The target was bacterial ketosteroid isomerase.

Target sequence: MAQFDHRILIVTVYAAFNARAIDEVLANMHPDVDWPNGWEGGRVIGHEAVRDYWTRQWEVLNPRVEPLGCETDAAGFIVVDVHQVVKDLSGNTLNDGMIQHIYQLEDGLIKRMVIRNG

Starting minibinder sequence: SEEEVKEKIRAQVKVIARLSPAKQEQIASQLAALIDDPEAGRRLKAALLRAARNGADDESTEAFLEEVRRFGLLEEVKRILLELLQQQNKRVM

A model of the two together, with the target as the first chain:
Amino acid sequence: MAQFDHRILIVTVYAAFNARAIDEVLANMHPDVDWPNGWEGGRVIGHEAVRDYWTRQWEVLNPRVEPLGCETDAAGFIVVDVHQVVKDLSGNTLNDGMIQHIYQLEDGLIKRMVIRNG
Amino acid sequence: SEEEVKEKIRAQVKVIARLSPAKQEQIASQLAALIDDPEAGRRLKAALLRAARNGADDESTEAFLEEVRRFGLLEEVKRILLELLQQQNKRVM
Repeated sequence: MAQFDHRILIVTVYAAFNARAIDEVLANMHPDVDWPNGWEGGRVIGHEAVRDYWTRQWEVLNPRVEPLGCETDAAGFIVVDVHQVVKDLSGNTLNDGMIQHIYQLEDGLIKRMVIRNG
Repeated sequence: SEEEVKEKIRAQVKVIARLSPAKQEQIASQLAALIDDPEAGRRLKAALLRAARNGADDESTEAFLEEVRRFGLLEEVKRILLELLQQQNKRVM
């Protein structure tokens, strides 16, 4: 099975997220994307649910996510090592650490993401 | 300054208000448990929960801050809440 290298997609998505360019992020996602609501619990489905989740979060948090590397595993999932810094809007650092984001693509678009241990 | 500490706590209360009711209760209980004076712990727990359940509105947030100030615990509450919130914000994107 061919290994995919999706570094350009990953760099683009994380840069757009950090820039709060939500329409650019969503343009790389399947219309039925399955995204974790890691902050509040559970998962959200679809572009509008992802937009709502991030909009609520950004009212109180200022997250920054930096992809440090990505590799495609044997099952075809994209594993991204992420340095994550989360501050509240007053500058308190609530998280500064490493975490993994695991992506599944469908037709070149993000279909599902799962957060795994940092 | 005292006002800088209060502003940090205001931001903490806003984050707490967006957490689930169960997590709000957990954080408020943990705050109370880490405060040496049991009466201060009880009053601060109640005031924090009221602020969180009211969506961190100005009136209830300022009532919480006044309770914290009255017990002389502004720096301690800022530090405790920061540590408790650092456990809650590992999964954000």

All structures, and every judgment of whether an edit strengthened, weakened or preserved binding, were computed rather than measured.

## Step 1: Positions 82, 85 and 90

After three binder edits, leucine 82 to valine, leucine 85 to isoleucine and lysine 90 to glutamine, predicted affinity was reduced. Leu82 had rested against target Asn92, Leu85 had grazed target Leu94, and the Lys90 backbone had hydrogen-bonded to target Gln84. The variant could not be placed reliably, so the cause was unclear. The starting sequence remained the working design.

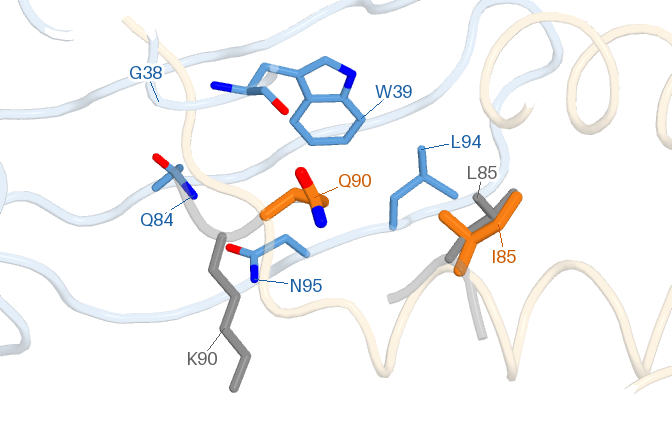
Lysine 90 to glutamine and leucine 85 to isoleucine, with old side chains gray, new ones orange, and target residues including Gln84 and Leu94 blue. In every panel, a dashed line is a polar contact in that particular model; the discussion ignores those that don't recur across predictions.

## Step 2: Position 82

With leucine 82 to isoleucine alone, modelled engagement with the target likely faded. No dependable arrangement emerged to show what became of the contact with target Asn92. Isoleucine and valine both branch next to the backbone, which may have suited this helical position less well than leucine. The edit was dropped.

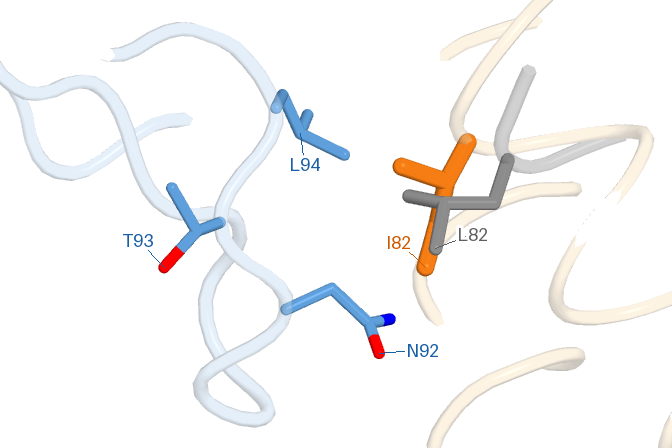
Leucine 82 to isoleucine, beside target Asn92, Thr93 and Leu94.

## Step 3: Positions 11, 18 and 91

The variant combining alanine 11 to leucine, arginine 18 to glutamate and arginine 91 to glycine decreased in predicted affinity and was discarded. Its placement was uncertain. Ala11 had sat against target Asp88 and Ser90, Arg18 had formed a salt bridge with target Glu59, and Arg91 had touched target Gly38 and Ile115. Crowding, charge repulsion or a looser tail could each have contributed.

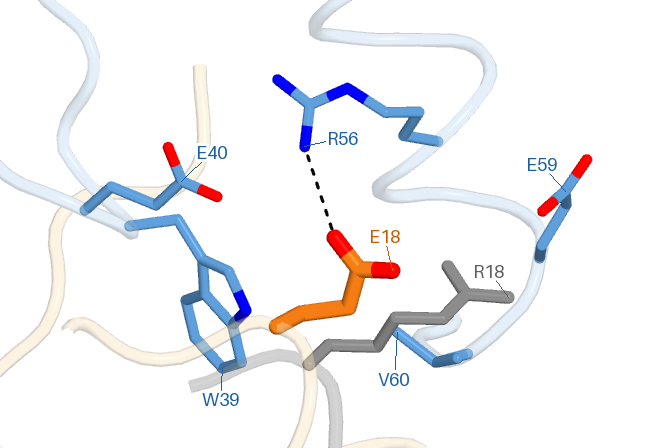
Arginine 18 to glutamate, near target Trp39, Arg56, Glu59 and Val60.

## Step 4: Positions 7, 85 and 91

Modelling glutamate 7 to isoleucine, leucine 85 to alanine and arginine 91 to lysine suggested essentially unchanged binding. Lys91 retained the contacts with target Gly38, Trp39 and Ile115, except for a hydrogen bond to the Ile115 backbone. Ala85 settled against target Leu94, and position 7 still only brushed target Ser90. Hydrogen bonds gained by binder Gln86 and Gln88 may have offset those lost by Lys8. The working design stood.

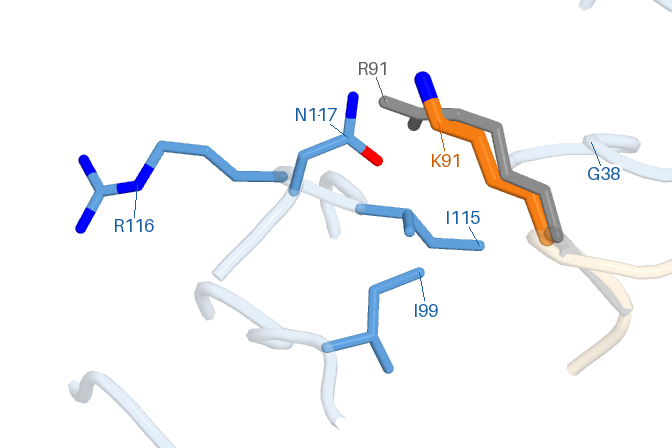
Arginine 91 to lysine, near target Gly38 and Ile115.

## Step 5: Position 93

Against the working design, the predicted binding outcome for methionine 93 to valine was a wash. The shorter side chain kept target Trp35, Val65 and His101 but no longer reached Tyr14 or Phe17. Binder Val92 picked up target Trp39, Leu61 and Pro63, perhaps compensating with other hydrophobic surface. Methionine stayed.

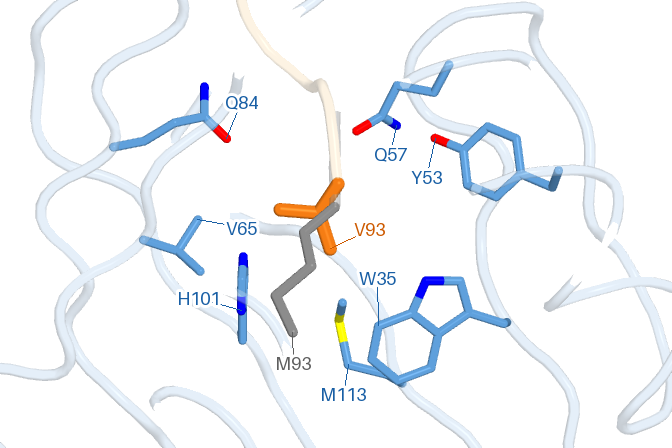
Methionine 93 to valine, among target Trp35, Tyr53, Val65 and His101.

## Step 6: Positions 7, 89 and 91

Glutamate 7 to aspartate, asparagine 89 to tyrosine and arginine 91 to methionine left computed binding about as it was. Tyr89 preserved the hydrogen bond to target Trp39 and lay against that residue and Leu61 instead of Leu94. Met91 touched target Ile115 and Asn117 but lost the hydrogen bonds of Arg91, while position 7 stayed peripheral. These exchanges apparently balanced, and none was kept.

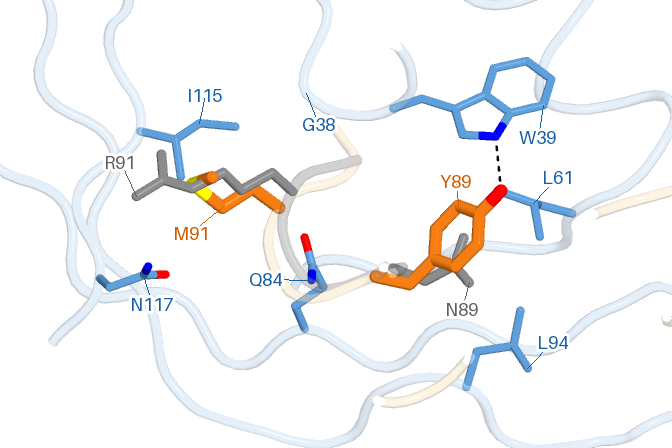
Arginine 91 to methionine and asparagine 89 to tyrosine, near target Trp39, Leu61, Ile115 and Asn117.

## Step 7: Positions 18, 19 and 46

After arginine 18 to phenylalanine, leucine 19 to methionine and alanine 46 to arginine, predicted affinity was greatly improved. Phe18 gave up the salt bridge to target Glu59 and a hydrogen bond to the Arg56 backbone, nestling among target Trp39, Glu40, Tyr53, Arg56, Gln57, Val60 and Leu61. Met19 leaned on target Trp39, which leucine had only skimmed, and Arg46 made no lasting contact.

Covering this partly aromatic, partly aliphatic patch was plausibly worth more than a salt bridge competing with water, although no edit was tested alone. All three entered the working design.

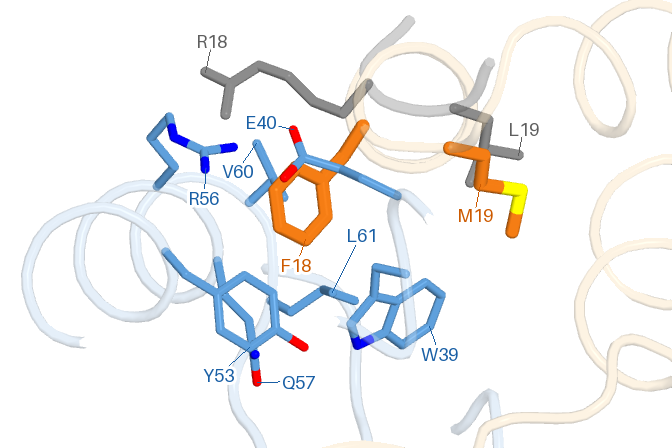
Arginine 18 to phenylalanine and leucine 19 to methionine, near target Trp39, Tyr53, Val60 and Leu61.

## Step 8: Position 78

With lysine 78 to phenylalanine, modelled engagement likely intensified. Lysine had made no persistent contact, whereas the ring lay against target Asn92. An aromatic face can cover a flat amide group, which may have outweighed the loss of the hydrogen bond from binder Lys8 to target Ser90. Phe78 was carried forward.

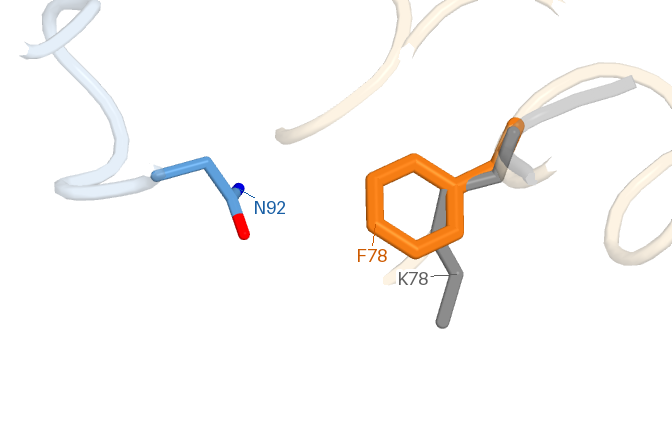
Lysine 78 to phenylalanine, beside target Asn92.

## Step 9: Position 90

The predicted affinity of the lysine 90 to isoleucine variant was maintained. Ile90 kept the contact with target Trp39 and the backbone hydrogen bond to target Gln84, and added a hydrophobic partner in target Leu94. However, binder Phe18 lost target Glu40, Tyr53 and Leu61, possibly cancelling the benefit. The working design was unchanged.

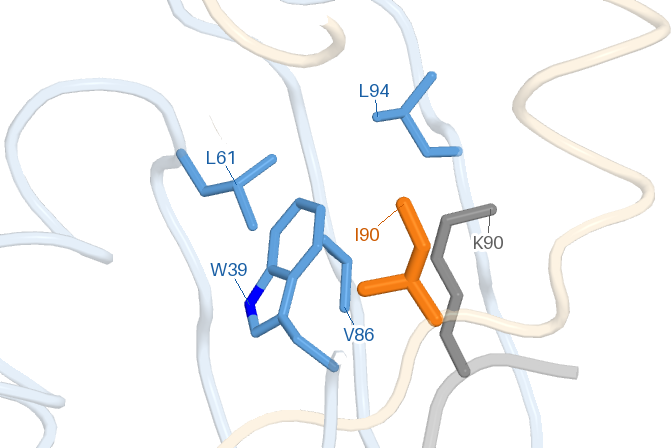
Lysine 90 to isoleucine, near target Trp39, Leu61, Val86 and Leu94.

## Step 10: Positions 8, 78 and 91

Modelling lysine 8 to methionine, phenylalanine 78 to leucine and arginine 91 to lysine suggested much poorer binding. Leu78 failed to hold target Asn92, and Lys91 kept target Ile115 but lost Ile99. Met8, like lysine, hardly reached the target. Removing the ring that had helped in step 8 probably contributed, though these contacts did not clearly explain so large a drop. The edits were rejected.

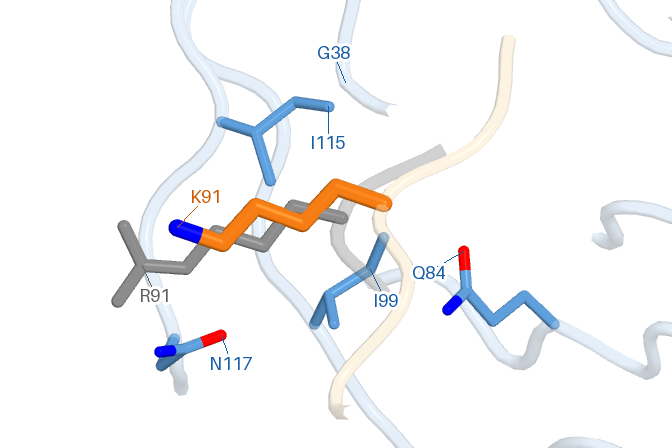
Arginine 91 to lysine, near target Ile99, Ile115 and Asn117.

## Step 11: Position 18

Relative to the working design, phenylalanine 18 to tryptophan was a predicted loss in binding. The indole retained target Trp39, Gln57, Val60 and Leu61 but lost Glu40, Tyr53 and Arg56. In this background, the larger ring seemed to fit the patch less closely. The edit was set aside.

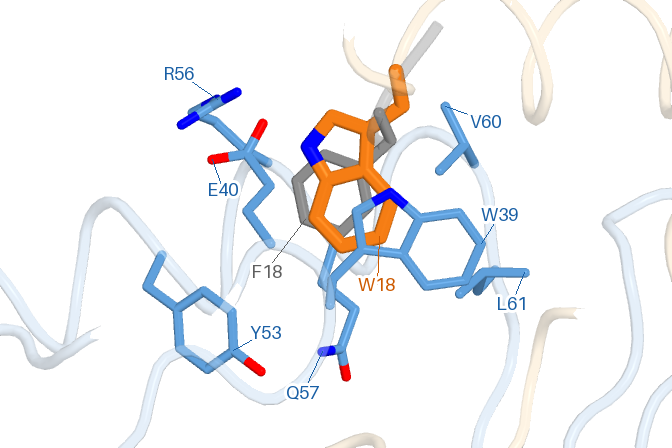
Phenylalanine 18 to tryptophan, among target Trp39, Tyr53, Gln57 and Val60.

## Step 12: Position 93

Methionine 93 to tryptophan weakened computed binding. Trp93 kept methionine's packing partners, added target Val13 and Met113, and hydrogen-bonded to target His101 and Tyr103, while its backbone lost a bond to target Trp54. The richer contacts did not explain the result, though the rigid ring may have strained the pocket. Methionine was retained.

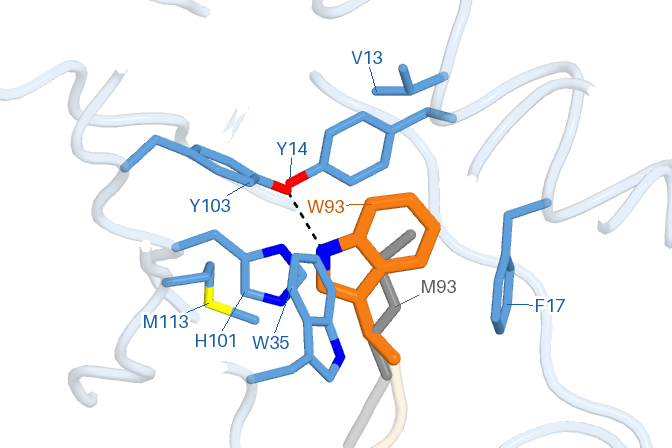
Methionine 93 to tryptophan, among target Tyr14, Phe17, Trp35, His101 and Tyr103.

## Step 13: Position 8

After lysine 8 to tyrosine, predicted affinity was sharply reduced. Lys8 had only grazed target Ser90 and Asn92, and the variant yielded no trustworthy complex, so the contacts offered no explanation. The working design stood.

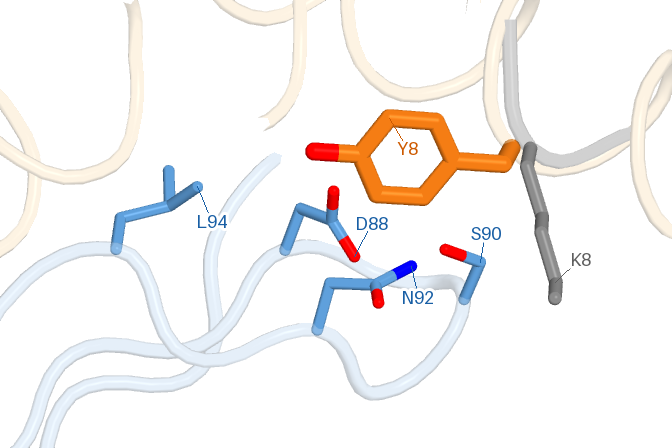
Lysine 8 to tyrosine, laid onto the earlier design's pose near target Ser90 and Asn92.

## Step 14: Positions 14, 78 and 90

With lysine 14 to arginine, phenylalanine 78 to isoleucine and lysine 90 to serine, modelled engagement likely faded severely. The original side chains had met target Val60, Asn92 and Trp39, respectively, but their replacements could not be located with confidence. As in step 10, a large loss accompanied removal of Phe78, again without isolating it. Nothing was kept.

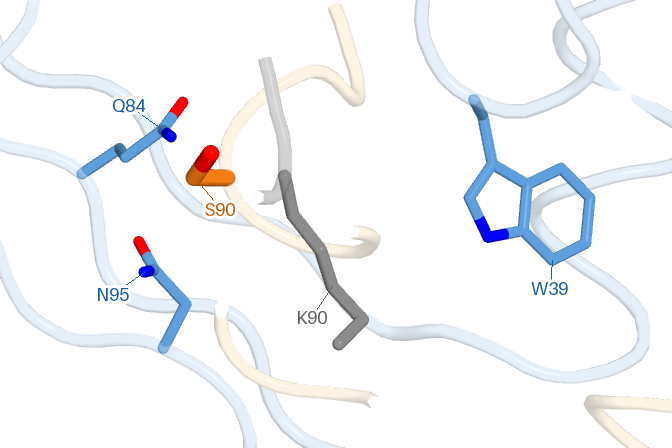
Lysine 90 to serine, near target Trp39, Gln84 and Asn95.

## Step 15: Positions 8, 18 and 90

The variant combining lysine 8 to tyrosine, phenylalanine 18 to tryptophan and lysine 90 to isoleucine increased in predicted affinity. Tyr8 rested on target Ser90, Trp18 on target Trp39 and Val60, and Ile90 on target Leu94. Binder Val92 gained contact with target Gln57 and a backbone hydrogen bond to target Gln84.

Singly, these edits had been strongly unfavorable, unfavorable and neutral in the predictions. Together they may have allowed a slightly different seating, although the contacts did not establish why the effects failed to add. All three joined the working design.

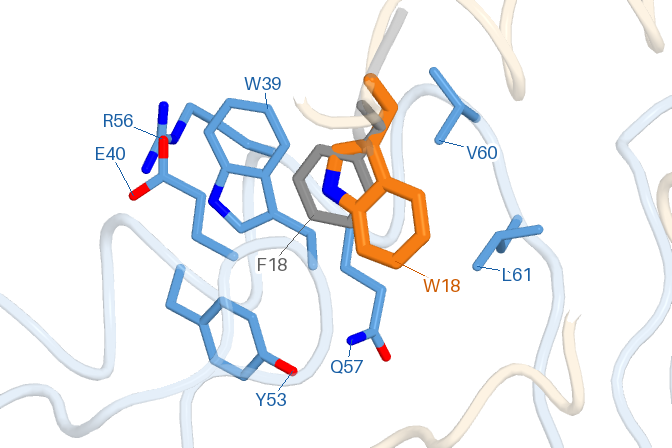
Phenylalanine 18 to tryptophan, near target Trp39, Val60 and Leu61.

## Step 16: Positions 11, 86 and 92

Modelling alanine 11 to lysine, glutamine 86 to valine and valine 92 to isoleucine suggested poorer binding. Lys11 traded target Asp88 for Leu89, and Ile92 additionally reached target Phe17. Val86 still touched target Leu94 but, lacking an amide side chain, lost the hydrogen bond to the backbone of target Thr93. That loss, or added bulk at 11 or 92, may have been responsible. The edits were dropped.

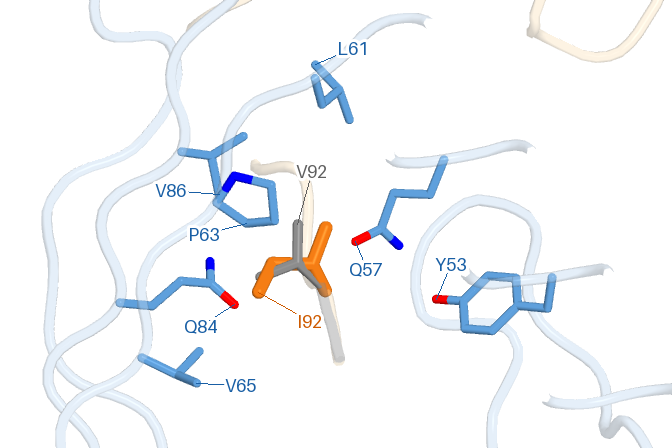
Valine 92 to isoleucine, among target Gln57, Pro63, Gln84 and Val86.

## Step 17: Positions 12, 19 and 90

Compared with the working design, the predicted binding outcome for glutamine 12 to serine, methionine 19 to glutamate and isoleucine 90 to valine was a large loss. No reliable placement was found. Gln12 and Met19 had lightly touched target Asp88 and Trp39, respectively, and Ile90 had lain against target Leu94. A charge beside the tryptophan or reduced reach toward the leucine could have hurt. None was adopted.

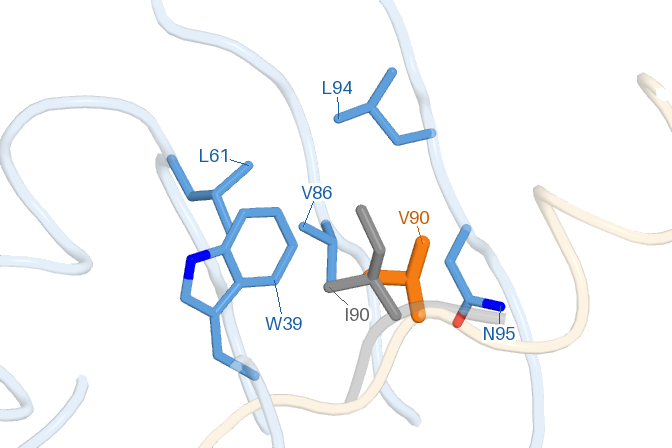
Isoleucine 90 to valine, near target Trp39, Val86 and Leu94.

## Step 18: Positions 8, 11 and 79

Tyrosine 8 to arginine, alanine 11 to glycine and arginine 79 to glutamate weakened predicted binding. Arg8 met and hydrogen-bonded to target Asn92, while binder Phe78 lost its hold there. Gly11 exchanged packing against target Asp88 and Ser90 for a backbone hydrogen bond to the serine, and position 79 still made no steady contact. Displacing Phe78 or loosening the first helix with glycine may have outweighed the new bonds. The edits were discarded.

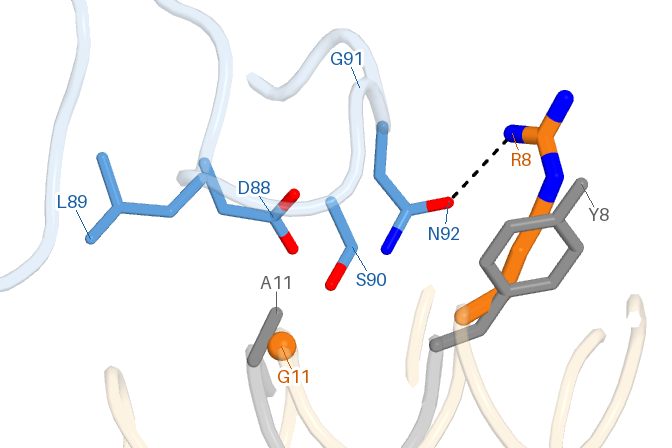
Tyrosine 8 to arginine and alanine 11 to glycine, near target Asp88, Ser90 and Asn92.

## The design and its target

The best design came from step 15, included the edits of steps 7 and 8, and had a confidently modelled interface with far better predicted binding than the start.

Final sequence: SEEEVKEYIRAQVKVIAWMSPAKQEQIASQLAALIDDPEAGRRLKRALLRAARNGADDESTEAFLEEVRRFGLLEEVFRILLELLQQQNIRVM

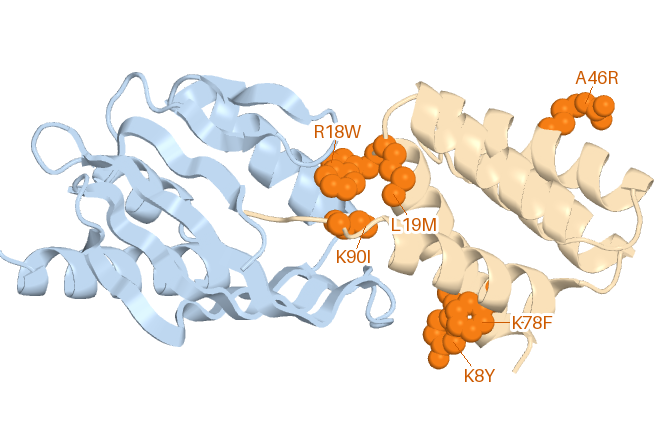
The whole final complex, with the target pale blue, the binder pale orange, and side chains that differ from the start as orange spheres.

The predictions favored a binder with a hydrophobic tail tip: Met93 among target Tyr14, Phe17, Trp35, Val65 and His101, and Val92 against target Pro63 and Val86. Valine was tolerated at 93, but tryptophan was disfavored despite its extra contacts. The binder backbone at 90 and 92 hydrogen-bonded to target Gln84, and the long Arg91 side chain lay along target Ile99 and Ile115.

On the helices, the favored designs placed an aromatic ring at 18 against target Trp39 and Val60, phenylalanine at 78 against target Asn92, and a small alanine at 11. Binder Val15, Leu85 and Ile90 supplied nonpolar cover for target Leu94, while Gln86 hydrogen-bonded to target Thr93.

The predictions argued against isoleucine at 82 and, less directly because edits came together, against glutamate at 18 or 19 and aliphatic replacements for Phe78. They favored Tyr8, Trp18 and Ile90 as a set, but none of the three on its own.